Client: A tyrosine on one of the target's helices sits amid the site my antibody Fv is modelled against. The target is a nucleic acid-binding OB-fold protein from Trichococcus.

Target sequence: MPSAVFPRRKQLTKRTCVRIMMLKDVTDMENGICLKGSVEKIKILKLEETPLIRFTLTVDKQEKQNCLIRAHSLDFLYQVTEGNAIVIYGRKNKRNQVVVQKYHVNQK

Starting Fv: VH: QVQLQQSGPRLVRPSQTLSLTCAISGDSITGPLAQWSWIRQSPSRGLEWLGRTFYRKKWNNYYAVSVKSRITVNPDTSRNQFTLQLNSVTPEDTALYYCAREALLRGYQSYRQYWGQGTLVTVSS VL: QSALTQPASVSGSPGQSITISCTGTSSNIGSYNAVSWYQQHPDKAPKVLLYDVSERASGVSSRFSGSKSGNTASLTISGLQAEDQADYHCSSGTLDNTLVFGGGTKLTVL

Structure prediction before any mutation:
Amino acid sequence: MPSAVFPRRKQLTKRTCVRIMMLKDVTDMENGICLKGSVEKIKILKLEETPLIRFTLTVDKQEKQNCLIRAHSLDFLYQVTEGNAIVIYGRKNKRNQVVVQKYHVNQK
Amino acid sequence: QVQLQQSGPRLVRPSQTLSLTCAISGDSITGPLAQWSWIRQSPSRGLEWLGRTFYRKKWNNYYAVSVKSRITVNPDTSRNQFTLQLNSVTPEDTALYYCAREALLRGYQSYRQYWGQGTLVTVSS
Amino acid sequence: QSALTQPASVSGSPGQSITISCTGTSSNIGSYNAVSWYQQHPDKAPKVLLYDVSERASGVSSRFSGSKSGNTASLTISGLQAEDQADYHCSSGTLDNTLVFGGGTKLTVL
């Protein structure tokens, strides 16, 4: 019951994430985290051809997750602004930030 | 340091095309996060953003509604410059024209980081 | 009519603090943090002071600060100096990938 009730506040189901992120199968998800939330506080940390970007994902209007993105980050800057609903896939680093590998943004 | 140098004629007759050039030094016109815009200023309307061009996978253009039917902003990568063309001008187009480098923040939100020196264009018979 | 409303003029004495307002709508300032402020001395091009509501551009004095609440952004200049006498312009992004300016404010230093 994802849209009416989030089954977990932190993660989507593996099959839902595979579908949204267009992954090959569930094995791509075994070591990753998939989260849905609202984007806040986008900031460019390093100005490079593929910029390093930090943002905050607010999950279920209460829990905040710090995220980093470099993969596809120039496209991210053009496609995403604060307040957008987004699904991210990535892995946590040692500082408890999700390093985003893929994302999907719903058009408003 | 990025510098923008403007050139072009200062007097244009009504119904003709206003054409201005902005040469870029200290940055590449295809540089990441950069957008290239034209703004004009008149006593009656103040500052008025006209439009921008930028490279993302291909060249993209966005124009203000007030001039959208008459404006073209063209990049020239070989000369590292961009131009403004405004067709069918009237005396209402008399203004001080600026080019600018815009810095992308997020989405299509930006700010005018560097400005050219300005070119006063008079539209008159 | 400018899409963003600024007072036509403000004045202050050296050493005082002044605030210039910039009021828009929920479709610009109310929804977006891409609010920027420009200083323009006579016969000069505008120069960016602040971007993203409150971030100072390189080389800009900490006497310049910015904030926003609801549909109104504010530029505050503390410790007013004679060289601050200039025109000040605000700008905000909009939904259609364009942007708008305020009508400008002339600051006079008495």
């Amino acid at each position: 019951m994802p849209s009416a009730v989030f089954p977990r506040r932190k993660q989507l189901t593996k099959r839902t994430c595979v579908r949204i992120m267009m992954l090959k199968d569930v094995t791509d998800m075994e070591n990753g985290i998939c989260l849905k939330g609202s984007v806040e506080k986008i900031k460019i940390l390093k100005l490079e051809e593929t910029p390093l970007i930090r943002f905050t994902l607010t999950v279920d209007k209460q829990e905040k997750q710090n995220c980093l993105i470099r993969a596809h980050s120039l496209d991210f800057l053009y496609q995403v602004t604060e307040g957008n609903a987004i699904v991210i896939y990535g892995r946590k680093n040692k500082r408890n930030q999700v390093v985003v590998q893929k994302y999907h943004v719903n058009q408003k | 340091q990025v510098q923008l140098q403007q050139s072009g004629p200062r007097l244009v007759r009504p119904s003709q095309t206003l054409s201005l050039t902005c040469a870029i030094s200290g940055d590449s016109i295809t540089g990441p996060l950069a957008q290239w815009s034209w703004i004009r200023q008149s006593p009656s309307r103040g500052l008025e953003w006209l439009g921008r061009t930028f490279y993302r996978k291909k060249w993209n253009n966005y124009y203000a509604v007030s001039v959208k039917s008459r404006i073209t902003v063209n990049p020239d990568t070989s000369r590292n410059q961009f131009t403004l063309q405004l067709n069918s001008v009237t005396p209402e187009d008399t203004a001080l024209y600026y080019c600018a480098r815009e810095a992308l923040l997020r989405g299509y939100q930006s700010y005018r980081q560097y400005w050219g020196q300005g070119t006063l264009v008079t539209v008159s018979s | 009519q400018s899409a963003l409303t600024q007072p036509a003029s403000v004045s202050g004495s050296p050493g005082q603090s002044i605030t210039i307002s910039c009021t828009g709508t929920s479709s610009n300032i109310g929804s977006y943090n891409a609010v920027s402020w420009y200083q323009q001395h006579p016969d000069k091009a505008p120069k960016v002071l602040l971007y993203d509501v409150s971030e100072r551009a390189s080389g800009v004095s900490s006497r310049f600060s910015g904030s926003k609440s609801g549909n109104t952004a504010s530029l505050t200049i503390s410790g007013l100096q004679a060289e601050d006498q200039a025109d000040y312009h605000c700008s905000s992004g909009t939904l259609d990938n364009t942007l708008v300016f305020g009508g400008g404010t002339k600051l006079t230093v008495l």

Consultant: That is target Tyr78, which starts out against heavy-chain Phe54, Arg56, Leu104 and Tyr108. Numbering runs sequentially along each chain, with no antibody scheme. Every structure and effect on binding here comes from computation, not experiment.

Client: Does heavy-chain R106L make the Fv bind better?

Consultant: No, it is predicted to bind worse, so Arg106 stays. This CDR-H3 arginine lies against target Ile42, Thr81 and Glu82 and forms a salt bridge with Glu82. The leucine variant cannot be placed reliably, so I can only infer that a short, branched, nonpolar side chain suits this partly polar patch poorly.

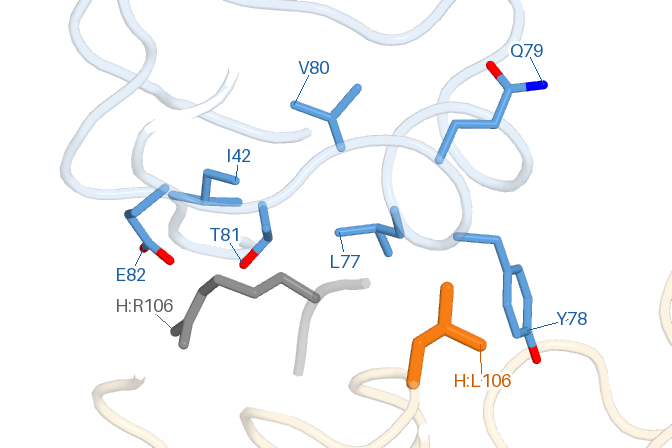
Heavy-chain R106L is laid onto the earlier design's pose near target Ile42 and Leu77 through Glu82, with the old side chain gray, the new one orange and target residues blue. In every panel, a dashed line is a polar contact in that particular model; some don't hold up in repeat predictions, and the text doesn't count them.

Client: With heavy-chain F54Y, would the complex be more or less stable?

Consultant: About equally stable in the prediction, and Phe54 is kept. Either ring at this CDR-H2 position rests on target Tyr78, and the added hydroxyl finds no hydrogen-bond partner on the target. Heavy-chain Pro32 picks up target Leu74, to no evident benefit.

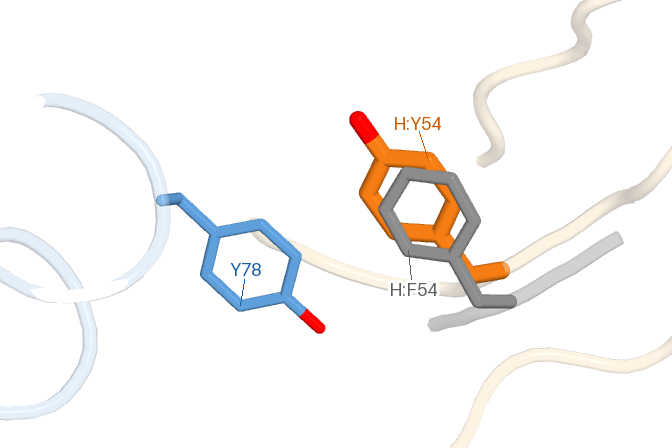
Heavy-chain F54Y is shown beside target Tyr78.

Client: Is heavy-chain P32L an improvement over the best design so far?

Consultant: Yes, a predicted improvement, and it is carried forward. In CDR-H1, proline touches target Glu49, whereas leucine reaches Leu47, Glu48 and Leu74. Neighbouring heavy-chain Leu33 also settles against target Leu77 and Tyr78, while heavy-chain Tyr108 loses its hold on Tyr78. The gain probably comes from covering more of the target's hydrophobic surface.

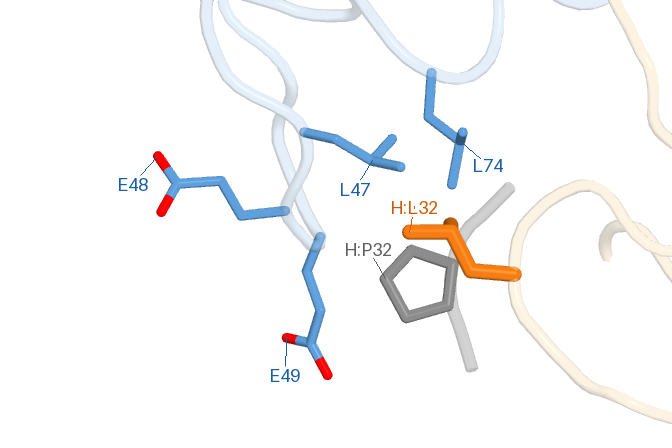
Heavy-chain P32L is shown with target Leu47, Glu48, Glu49 and Leu74.

Client: Does the heavy-chain F54W variant gain or lose affinity?

Consultant: It loses predicted affinity, so Phe54 remains. Phenylalanine sits against target Tyr78, but the tryptophan variant has no trustworthy modelled arrangement to compare. Since tyrosine is tolerated here, the larger double ring may simply be too bulky.

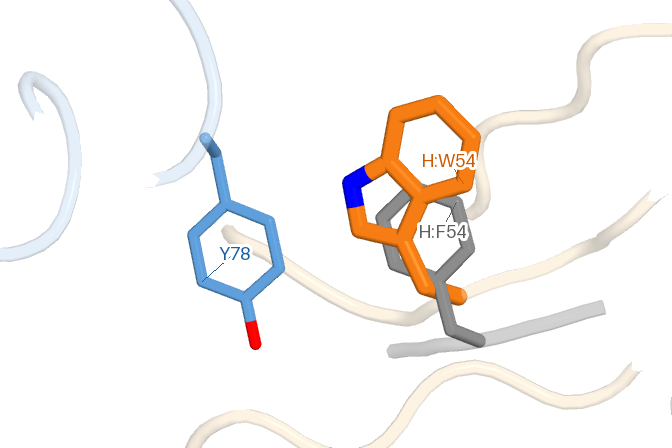
Heavy-chain F54W is shown beside target Tyr78.

Client: Does heavy-chain R56Y improve binding?

Consultant: Yes, predicted binding goes up, and Tyr56 joins the design. The CDR-H2 arginine forms a salt bridge with target Asp75 and leans on Leu74 and Tyr78. Tyrosine instead hydrogen-bonds to Asp75 and Gln79 while lying against Asp75 and Tyr78. A rigid ring with a polar tip seems to match this helix face better than a flexible, charged chain.

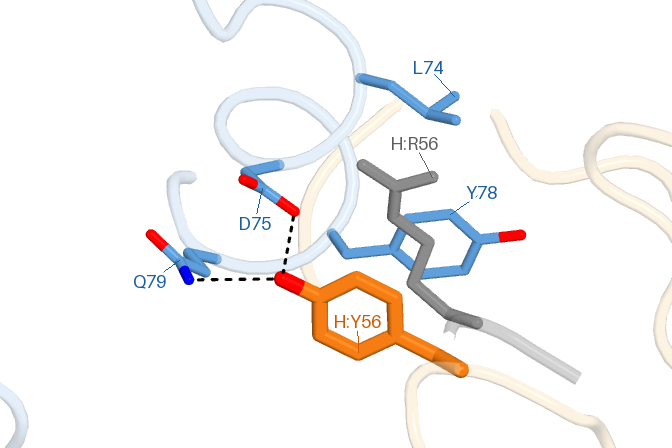
Heavy-chain R56Y is shown with target Leu74, Asp75, Tyr78 and Gln79.

Client: If heavy-chain A103F goes in, is the complex more or less stable?

Consultant: More stable, as modelled, and the mutation is kept. Alanine at this CDR-H3 position makes no lasting contact with the target, while phenylalanine reaches target Ile44 and Leu47. The ring plausibly buries a hydrophobic patch that a methyl group is too short to cover.

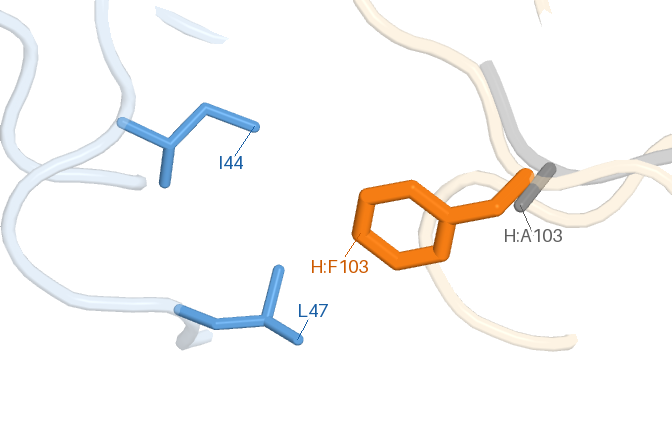
Heavy-chain A103F is shown with target Ile44 and Leu47.

Client: Is light-chain L95T an improvement on the best design so far?

Consultant: No, it is predicted to be on par, so Leu95 stays. Neither residue at this CDR-L3 position steadily touches the target, which probably explains why a smaller, more polar side chain matters so little.

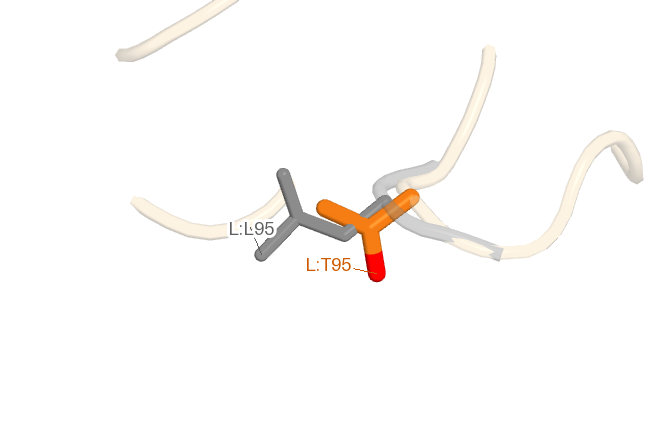
Light-chain L95T is shown with no target residue close enough to draw.

Client: Does heavy-chain Y108G lose or gain affinity?

Consultant: It gains computed affinity and becomes the best design so far. By now this CDR-H3 tyrosine only grazes target Tyr78, and glycine has no steady contact of its own. Elsewhere, heavy-chain Tyr56 closes against target Gln79, and the backbone of heavy-chain Gly107 gains a hydrogen bond to target Thr81. My inference is that shedding an underused ring, or gaining glycine's flexibility, lets the neighbours seat better.

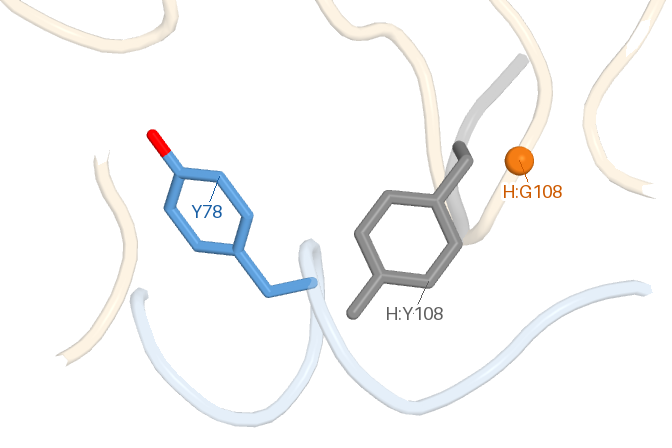
Heavy-chain Y108G is shown beside target Tyr78.

Client: Does heavy-chain K57Y make it bind better?

Consultant: No, predicted binding stays about the same, and Lys57 is retained. This CDR-H2 lysine, salt-bridged to target Asp75 in the starting design, now only brushes Asp75 and Gln79. Tyrosine rests against Asp75 and hydrogen-bonds to it. The contacts do not explain why that brings no gain.

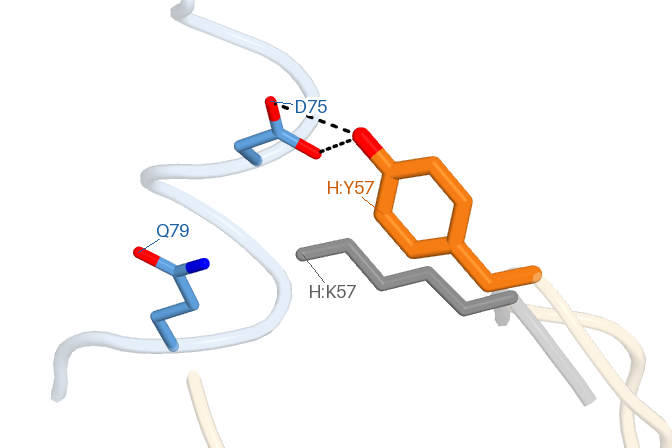
Heavy-chain K57Y is shown with target Asp75 and Gln79.

Client: Would heavy-chain G107S leave the complex more or less stable?

Consultant: Far less stable, by prediction, so Gly107 stays. This CDR-H3 glycine makes backbone-to-backbone hydrogen bonds with target Leu77 and Val80, and its backbone also bonds to Thr81. Serine keeps the Leu77 bond, hydrogen-bonds to Thr81 and the Tyr78 backbone, and presses on Tyr78 and Val80. However, the backbone bond to Val80 disappears, and heavy-chain Tyr56 no longer nestles against target Gln79. Even a small side chain apparently disturbs the close approach of the backbones, and its new contacts do not compensate.

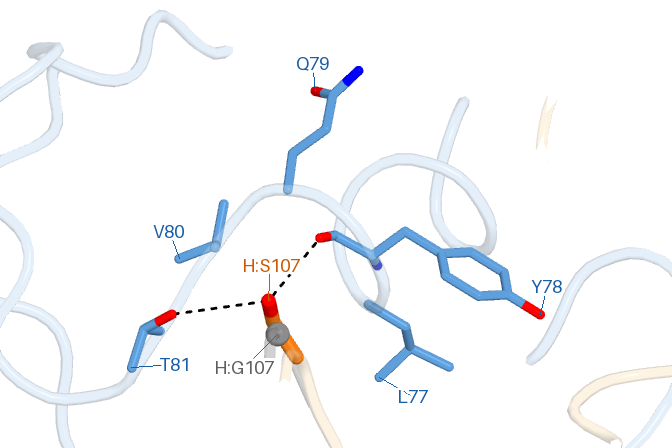
Heavy-chain G107S is shown with target Leu77, Tyr78, Gln79, Val80 and Thr81.

Client: Is the heavy-chain L104P variant an improvement?

Consultant: No, it is a large predicted step backward, and Leu104 remains. Leucine in CDR-H3 covers target Leu77 and Tyr78, while proline keeps only Tyr78. Heavy-chain Tyr56 also loses its contacts with target Gln79, and heavy-chain Gly107 its bond to target Thr81. There are gains, with heavy-chain Leu32 and Leu33 meeting target Glu49 and Leu47 respectively, and heavy-chain Lys57 salt-bridging target Asp75. Such scattered changes suggest that proline's constrained backbone shifts how the whole Fv sits.

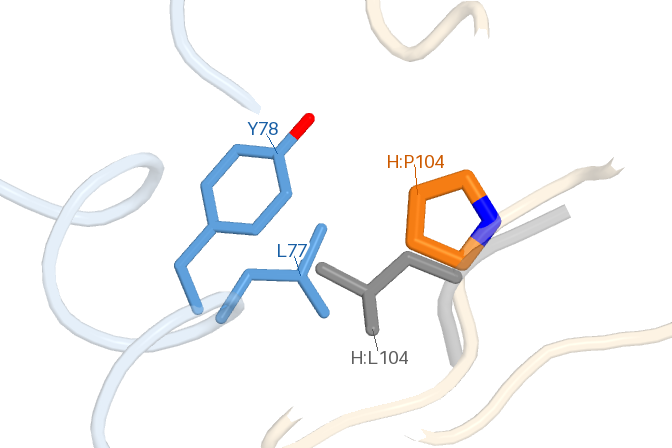
Heavy-chain L104P is shown with target Leu77 and Tyr78.

Client: Does heavy-chain L32I gain or lose affinity against the best design so far?

Consultant: Neither gain nor loss is predicted, so Leu32 is kept. Leucine touches target Leu47, Glu48 and Leu74, while isoleucine retains only Leu74. That suggests a branched hydrophobic side chain against Leu74 supplies much of what this position offers.

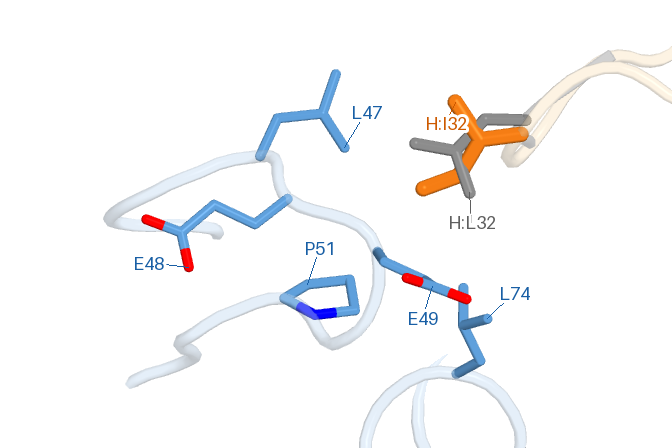
Heavy-chain L32I is shown with target Leu47, Glu48, Glu49, Pro51 and Leu74.

Client: Does heavy-chain R106Y give better binding?

Consultant: No, modelled binding is about the same, and Arg106 stays. Tyrosine lies along the same target residues, Ile42, Thr81 and Glu82. The salt bridge goes, but light-chain Asn33 gains a hydrogen bond to Glu82. The charge therefore looks dispensable. Given leucine's poorer result, a long side chain with a polar end may be what counts.

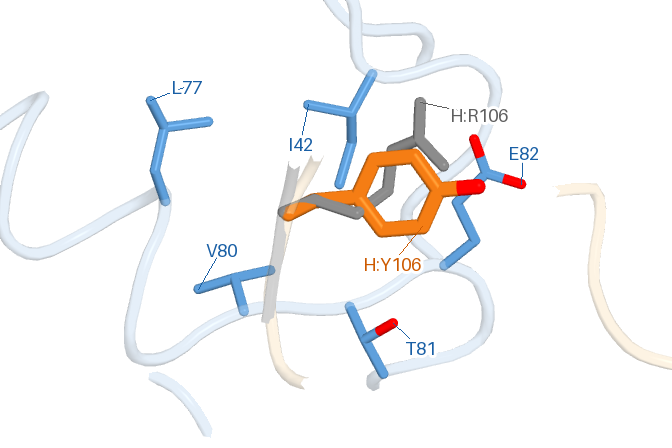
Heavy-chain R106Y is shown with target Ile42, Leu77, Val80, Thr81 and Glu82.

Client: With heavy-chain L32R, is the complex more or less stable?

Consultant: Much less stable in the prediction, so Leu32 remains. Arginine keeps target Leu74 but trades Leu47 and Glu48 for Glu49, forming no salt bridge with either glutamate. Heavy-chain Phe103 also loses target Ile44. Despite the acidic neighbours, this spot seems to favor a hydrophobic side chain, perhaps because an unpaired charge is costly to bury.

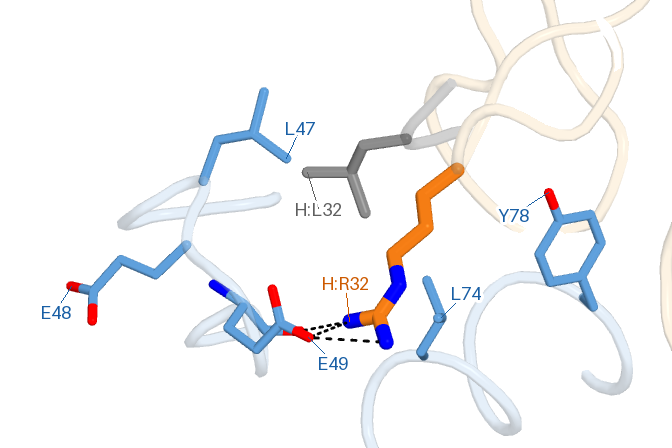
Heavy-chain L32R is shown with target Leu47, Glu48, Glu49, Leu74 and Tyr78.

Client: Which design comes out best overall?

Consultant: The one carrying heavy-chain P32L, R56Y, A103F and Y108G, with the light chain unchanged. It is predicted to bind far better than the start, and its interface is modelled with confidence.

Its sequence: VH: QVQLQQSGPRLVRPSQTLSLTCAISGDSITGLLAQWSWIRQSPSRGLEWLGRTFYYKKWNNYYAVSVKSRITVNPDTSRNQFTLQLNSVTPEDTALYYCAREFLLRGGQSYRQYWGQGTLVTVSS VL: QSALTQPASVSGSPGQSITISCTGTSSNIGSYNAVSWYQQHPDKAPKVLLYDVSERASGVSSRFSGSKSGNTASLTISGLQAEDQADYHCSSGTLDNTLVFGGGTKLTVL

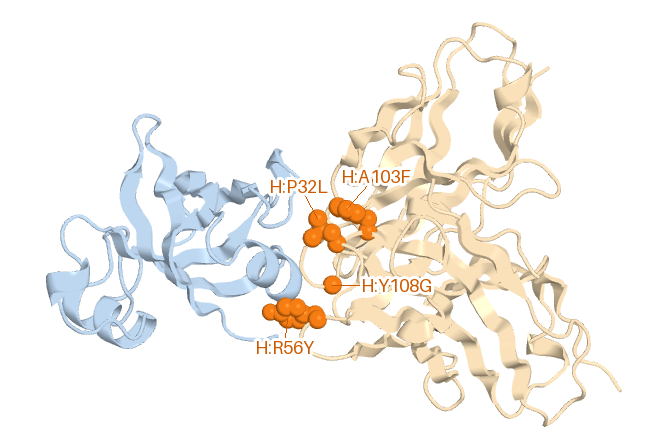
The whole final complex is shown with the target pale blue, the binder pale orange and the side chains that differ from the start as orange spheres.

Client: So what does this target want from a binder?

Consultant: The predictions favor a heavy-chain grip on the target helix around Tyr78. Heavy-chain Leu33, Phe54 and Leu104 give that tyrosine nonpolar neighbours, while Tyr56 adds a ring that also hydrogen-bonds to target Asp75 and Gln79. Beside the helix, they favor leucine or isoleucine at heavy-chain 32 against target Leu74, and phenylalanine at heavy-chain 103 over target Ile44 and Leu47.

Further along CDR-H3, they favor arginine or tyrosine at 106 to span target Ile42, Thr81 and Glu82, glycine at 107 for backbone pairing with target Leu77 and Val80, and glycine over tyrosine at 108. The mutations at heavy-chain 57 and light-chain 95 make little predicted difference.

In the heavy chain, the predictions disfavor tryptophan at 54 and leucine at 106. They weigh most heavily against arginine's charge at 32, proline's rigidity at 104 and even serine's small side chain at 107.